The target is a RimJ/RimL family protein N-acetyltransferase from Parvibacter caecicola.

Target sequence: MSSVDERAVALVPCTAEDFEAYYAIRCGKPDIYWMGYTSAPDKDAIRGIFMERLGTVDLAQEGSRKIYMLKAGESTAGWLMLSNLSDGVEVGISLAEDWLGRGLGTEAIRLIKPHAVELGKVVYAQIRDDNVASQRIFLKNGFERTDSYVVKDYPVAGEVKFRRYEYR

Starting minibinder: VEQSRDRIDLDLRFRDDRFRVTIDRDDPARNARFLVRHRDHRYRIEIDLDRRGRLERVKLRRL

Predicted complex (target, then binder):
Amino acid sequence: MSSVDERAVALVPCTAEDFEAYYAIRCGKPDIYWMGYTSAPDKDAIRGIFMERLGTVDLAQEGSRKIYMLKAGESTAGWLMLSNLSDGVEVGISLAEDWLGRGLGTEAIRLIKPHAVELGKVVYAQIRDDNVASQRIFLKNGFERTDSYVVKDYPVAGEVKFRRYEYR
Amino acid sequence: VEQSRDRIDLDLRFRDDRFRVTIDRDDPARNARFLVRHRDHRYRIEIDLDRRGRLERVKLRRL
């Protein structure tokens, strides 16, 4: 029975060699749109931020971040980030445009959840109210919508509301 | 306030309650208005950035 013809993905800790793949995703239309940009972000600025985030490899230390590449075979399908912050462990995810709509987001969050949960804090995401796909991904992984949110004002997009979702 | 190439971290206090809020450097938002539930209270945190992305204003109040 061929019911196991599932697309296999893996989380791989990010290294400096991943920067070009990471930046390519940051330049994709979905990432630009959901991150509140109007065009591709400046590469040197993104490189500096990327390298700063890679400098923290001990995720158990509060204040640290860790980036993972989502691999589908030899292809990079996306990236995820965990941030060990005082109010919890924040999860971020971005999929490359060609990999959207294939269930990879749900699988990626399933894969990263043990890494986040082992830190012993509430795990959370902040998701735009208009990003239904992302909401479904996190809800399928047992996250719950909360009463907490942040409203941000972007130059072109205007006011955008991000709702906090938590996994306990 | 702690700042780095990666982010701005704010450590805010209301009486015995502490709040830490992070603003990522690659977030193009001009301001952020948080509604945070903590214990039996709700708090509003308002953060304004100048056009260079530097912290210009911070307010914290209990609702």

Every structure and outcome here comes from computational prediction, and none has been measured in an experiment.

The first variant changes the binder's proline 28 to leucine. The proline sits in a loop, resting against the target's Gly36, Tyr37 and Tyr154. Computed binding goes down sharply, and the binder can no longer be placed with confidence. Proline's rigid ring probably shapes the loop to fit here, which leucine cannot do. The starting design remains the template, the best design so far and the base for each new variant.

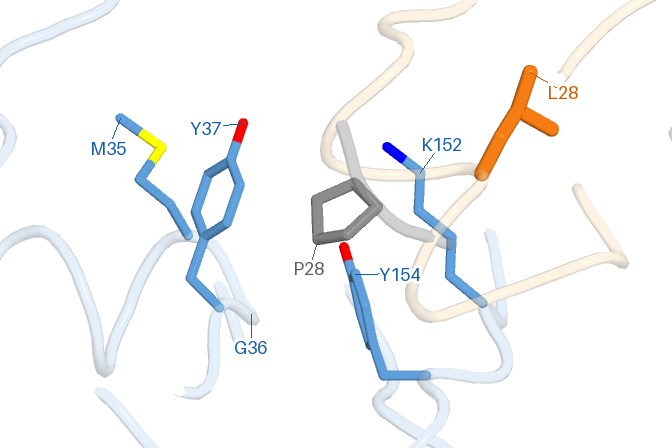
Proline 28 to leucine, overlaid on the earlier pose near target Gly36, Tyr37 and Tyr154, with the old side chain gray, the new one orange and target residues blue. The close-ups each come from a single predicted structure, whose polar contacts are dashed; only those that persist from model to model count as bonds in the text.

Next come alanine 29 to glutamate, asparagine 31 to arginine and arginine 37 to glutamate. Ala29 touches the target's Lys152 and Tyr154, while Asn31 and Arg37, on the binder's fourth strand, make backbone hydrogen bonds with target Asp153 and Ser148. The modelled interface deteriorates badly, and the variant is dropped. The binder adopts a different pose, with Glu29 against target Tyr37 and Thr38 and both strand bonds gone. Disrupted strand pairing is a plausible cause, though no single substitution can be blamed.

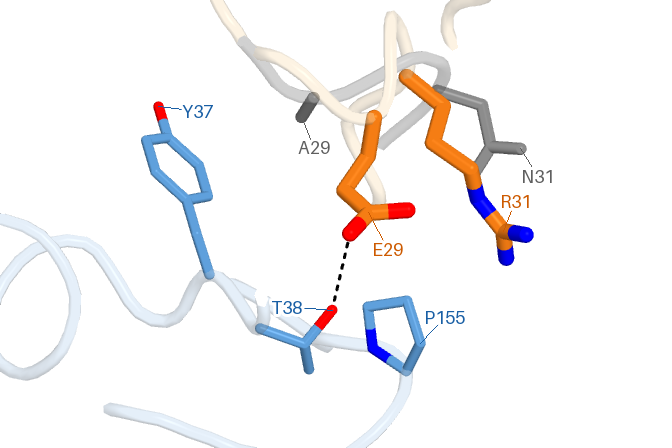
Alanine 29 to glutamate and asparagine 31 to arginine near target Tyr37, Thr38 and Pro155, with the old binder overlaid on the new pose.

Arginine 20 to proline alters a third-strand residue that lies against the target's Ser86. This variant outperforms in silico and becomes the template. Pro20 keeps that contact and also reaches target Asp87. A compact ring may fit this loop better than a long, flexible chain.

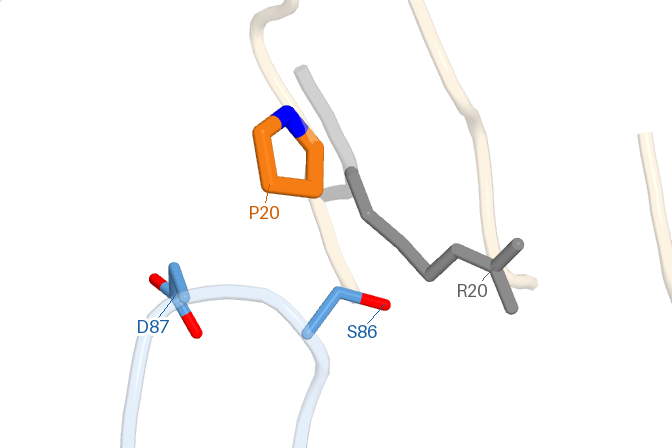
Arginine 20 to proline, beside target Ser86 and Asp87.

The fourth strand then receives asparagine 31 to lysine, leucine 35 to tyrosine and arginine 37 to proline. Asn31 and Leu35 pair with the backbone of target Asp153 and Tyr149, and Arg37 bonds to Ser148 and, in this template, forms a salt bridge with Asp147. The modelled interface improves, and all three are carried forward. Lys31 and Tyr35 preserve the pairing, Pro37 settles against Asp147 and Ser148, and binder Arg42 gains a hydrogen bond to Asp147's backbone. The credit cannot be divided, but the salt bridge appears dispensable.

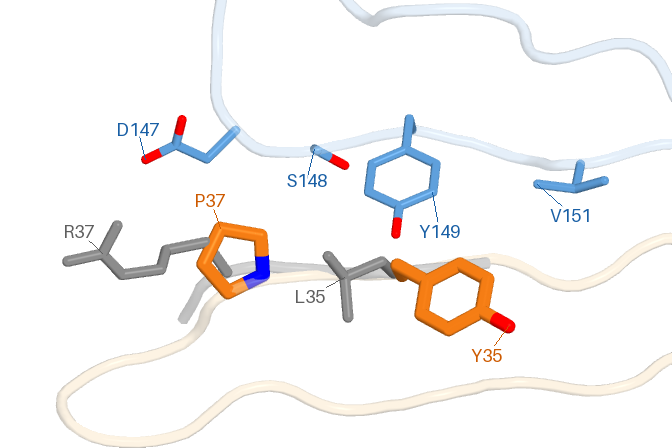
Leucine 35 to tyrosine and arginine 37 to proline, with target Asp147, Ser148, Tyr149 and Val151.

Arginine 5 to methionine changes a loop residue that leans on the target's helical Gly48 and Ile49 and makes a backbone hydrogen bond with Glu52. Computed binding goes down, so arginine stays. Met5 finds no lasting contact, perhaps because a long nonpolar chain is poorly matched to the acidic Glu52.

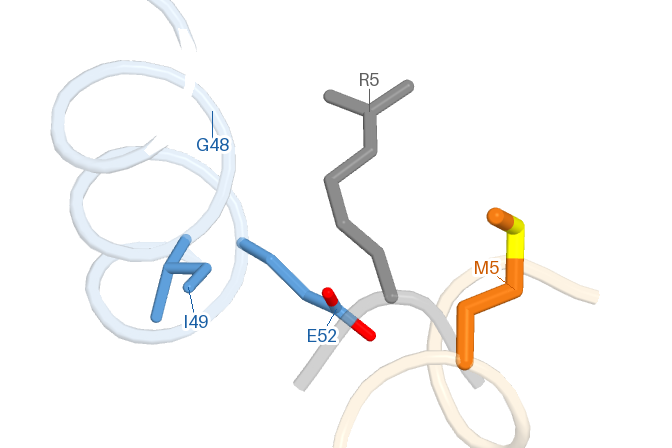
Arginine 5 to methionine, near target Gly48, Ile49 and Glu52.

Another variant combines aspartate 24 to isoleucine, arginine 33 to tyrosine and valine 36 to alanine. Asp24 forms a salt bridge with the target's Arg65, Arg33 pairs with the backbone of Val151, and Val36 only grazes Ser148. It underperforms by a wide margin in silico and is discarded. Tyr33 keeps the pairing and Ala36 changes little, but Ile24 merely rests against Arg65, and binder Asp6 loses its packing with target Glu52 and Arg53. The missing salt bridge is the likeliest cause, though it is not tested alone.

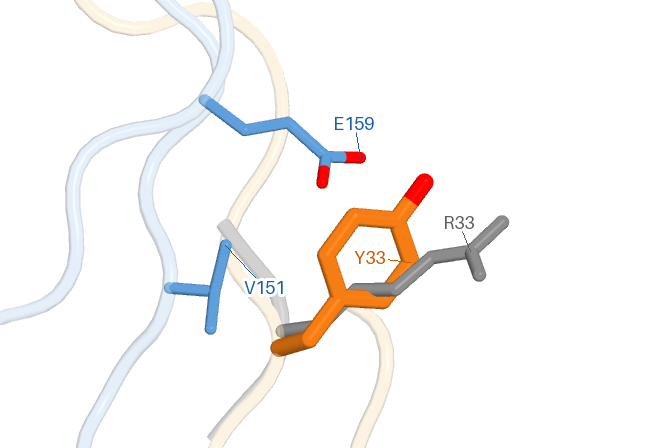
Arginine 33 to tyrosine, with target Val151 and Glu159.

Alanine 32 to methionine, tyrosine 35 to glutamate and proline 37 to alanine are tried together. Ala32 skims the target's Val150, Val151 and Lys152, Tyr35 pairs with Tyr149, and Pro37 touches Asp147 and Ser148. Computed binding holds level, and the template is unchanged. Met32 also only skims the surface, Glu35 retains the pairing, and Ala37 makes a backbone hydrogen bond with Ser148. Since the pairing uses main-chain atoms, it can presumably accommodate quite different side chains.

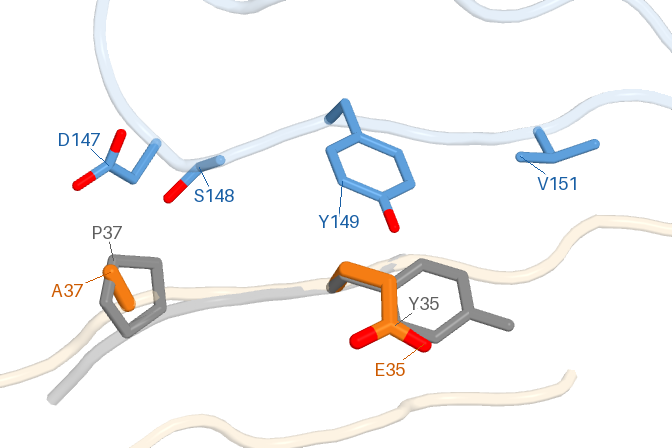
Tyrosine 35 to glutamate and proline 37 to alanine, with target Asp147, Ser148, Tyr149 and Val151.

Serine 4 to tyrosine replaces a first-strand residue that hydrogen bonds to the target's Glu52. The modelled interface is about as good as before, and serine is kept. Tyr4 hardly reaches Glu52, suggesting that the bond contributes little or that small gains elsewhere offset its loss.

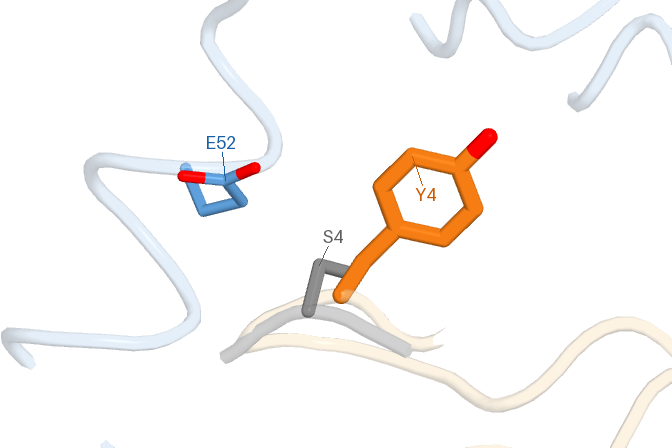
Serine 4 to tyrosine, beside target Glu52.

With arginine 5 to proline, attention returns to the residue lying along target Gly48, Ile49 and Glu52. The variant underperforms in silico and is set aside. Pro5 touches only Glu52, binder Asp6 loses packing, and binder Asp26 loses its salt bridge to target Arg26. Proline restricts the backbone and has no amide hydrogen to donate, either of which could unsettle this loop.

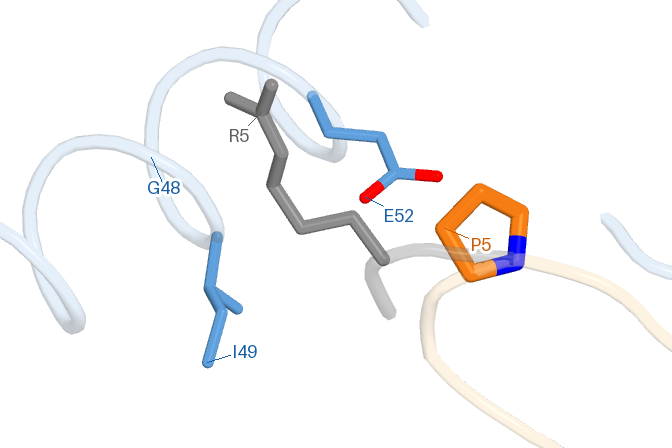
Arginine 5 to proline, near target Gly48, Ile49 and Glu52.

Arginine 5 to glutamine comes with proline 20 to leucine and phenylalanine 34 to leucine. Arg5 meets the same target helix, Pro20 touches Ser86 and Asp87, and Phe34 lies on Val150. Computed binding falls, and none is adopted. Gln5 has no stable partner and Leu20 loses Asp87, while Leu34 still reaches Val150. The first two losses echo earlier results, but any of the substitutions could contribute.

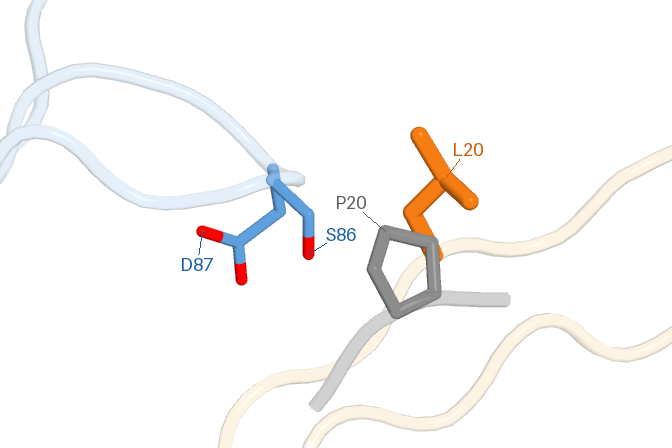
Proline 20 to leucine, beside target Ser86 and Asp87.

Arginine 7 to asparagine shortens a second-strand residue that touches the target's Gly63 and hydrogen bonds to its backbone, despite sitting near the like charge of Arg65. The modelled interface deteriorates severely, so Arg7 stays. Asn7 only brushes Gly63, Arg65 and Leu85, and the neighbouring binder residues Arg5 and Asp6 lose some packing. Arginine's reach to Gly63 seems to outweigh any repulsion.

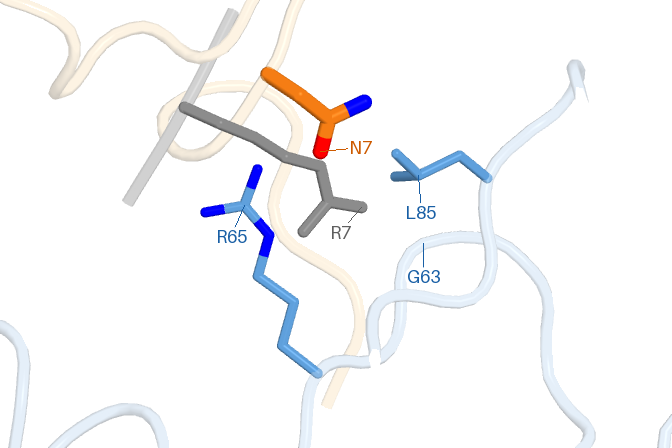
Arginine 7 to asparagine, with target Gly63, Arg65 and Leu85.

Aspartate 27 to isoleucine acts on a loop residue that forms a salt bridge with the target's Lys152 and both touches and hydrogen bonds to Tyr154. Computed binding drops steeply, and the substitution is rejected. Ile27 makes no persistent contact, and binder Arg5 and Asp6 again lose packing. A hydrocarbon side chain can neither balance a lysine's charge nor accept a hydrogen bond, which probably costs the loop an anchor.

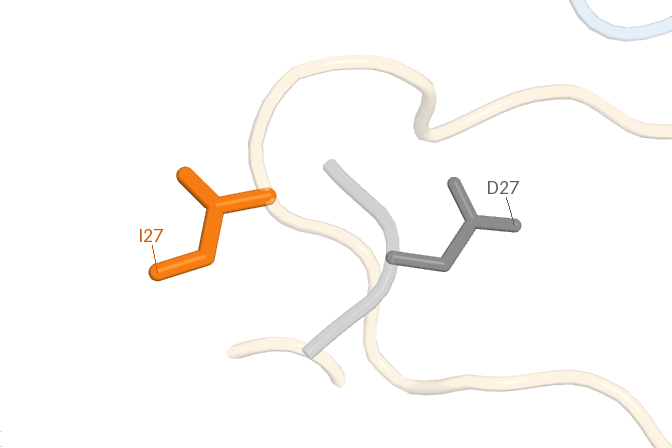
Aspartate 27 to isoleucine, with the old binder overlaid on the new pose and no target residue close enough to draw.

Arginine 30 to lysine keeps the charge of a residue paired with the backbone of target Asp153. In silico it underperforms, leaving the template in place. Lys30 loses the hydrogen bond and scarcely meets Asp153. That is an incomplete explanation, since the bond also vanished without penalty in the variant carrying Met32.

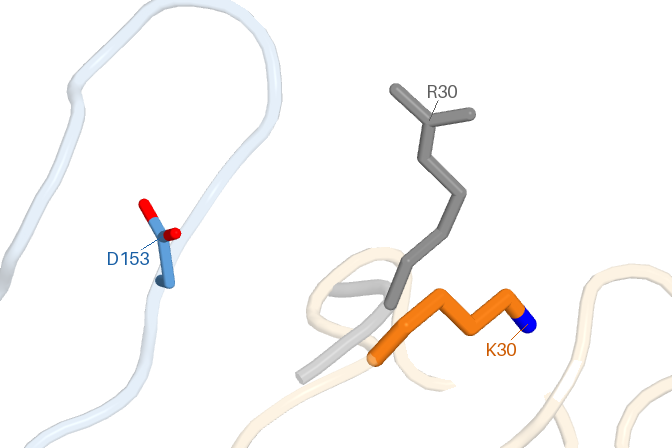
Arginine 30 to lysine, beside target Asp153.

Alanine 32 to tyrosine enlarges a side chain that makes only glancing contact with the target's Val150, Val151 and Lys152. Computed binding goes up, and this becomes the template. Tyr32 lies against Val150 and Lys152, and binder Pro28 gains contact with target Met35 and Gly36. A flat ring can probably cover the valine and the lysine's hydrocarbon stem, which neither alanine nor the flexible methionine managed.

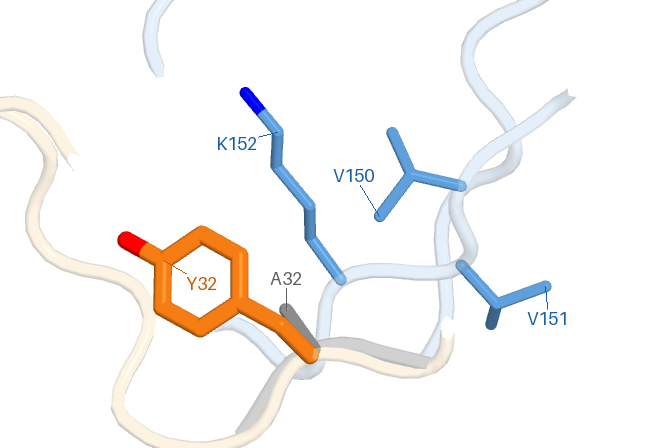
Alanine 32 to tyrosine, with target Val150, Val151 and Lys152.

Arginine 30 to alanine, tyrosine 32 to tryptophan and proline 37 to phenylalanine follow. In this template Arg30 just grazes target Asp153, Tyr32 covers Val150 and Lys152, and Pro37 meets Asp147 and Ser148. The modelled interface deteriorates, and the set is not kept. Yet Ala30 pairs with Asp153, Trp32 keeps both partners, and Phe37 still engages Asp147 and Ser148. Binder Arg5, Asp6 and Pro28 lose some packing, but the contacts do not reveal which substitution is responsible.

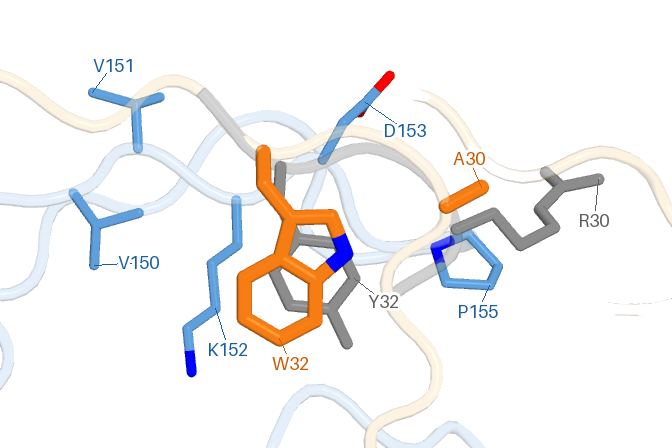
Tyrosine 32 to tryptophan and arginine 30 to alanine, with target Val150, Lys152, Asp153 and Pro155.

Arginine 5 to alanine joins tyrosine 32 to phenylalanine and tyrosine 35 to histidine. Arg5 now touches target Gly48 and Glu52, Tyr32 lies on Val150 and Lys152, and Tyr35 bonds through its backbone with Ser148 and Tyr149. Computed binding is essentially unchanged, and the template stands. Ala5 still touches Glu52, Phe32 keeps the packing, and His35 adds a hydrogen bond to Tyr149. The ring at 32 seems to matter more than its hydroxyl, and Arg5 appears replaceable, at least in this combination.

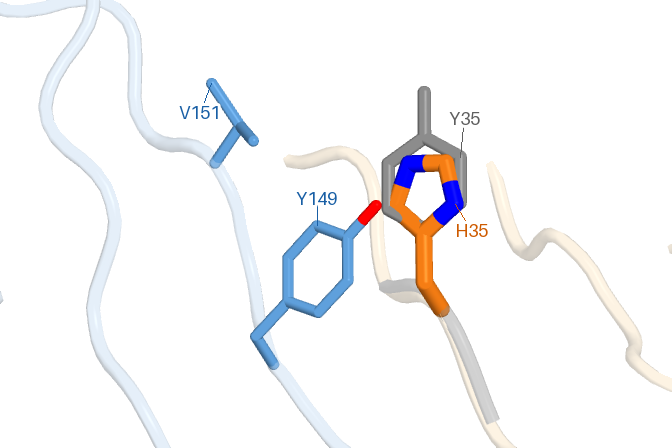
Tyrosine 35 to histidine, with target Tyr149 and Val151.

The best design overall carries Pro20, Lys31, Tyr32, Tyr35 and Pro37. It far outperforms the starting design in silico, with a confidently predicted interface.

Final sequence: VEQSRDRIDLDLRFRDDRFPVTIDRDDPARKYRFYVPHRDHRYRIEIDLDRRGRLERVKLRRL

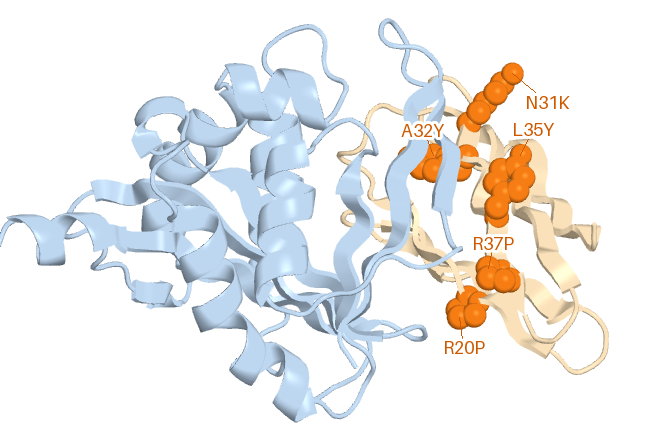
The final complex, with the target pale blue, the binder pale orange and side chains that differ from the start shown as orange spheres.

For this target, the predictions favor a binder strand whose positions 31, 33 and 35 pair with the backbone of target Asp153, Val151 and Tyr149. Side chains there can vary while the pairing survives. They also favor an aromatic ring at binder position 32, over target Val150 and Lys152, and prolines at 20 and 28, against the target's Ser86 loop and its Tyr37 and Tyr154 respectively.

Charge matching matters too. Binder aspartates 6, 24, 26 and 27 meet the target's Arg26, Arg53, Arg65 and Lys152, although only Asp27 is tested alone, and binder Arg7 supplies the reach to target Gly63. The predictions argue against hydrophobic replacements for Asp27 and probably Asp24, asparagine at 7, leucine at 28, methionine or proline at 5, lysine at 30, and combinations that pull the paired strands apart.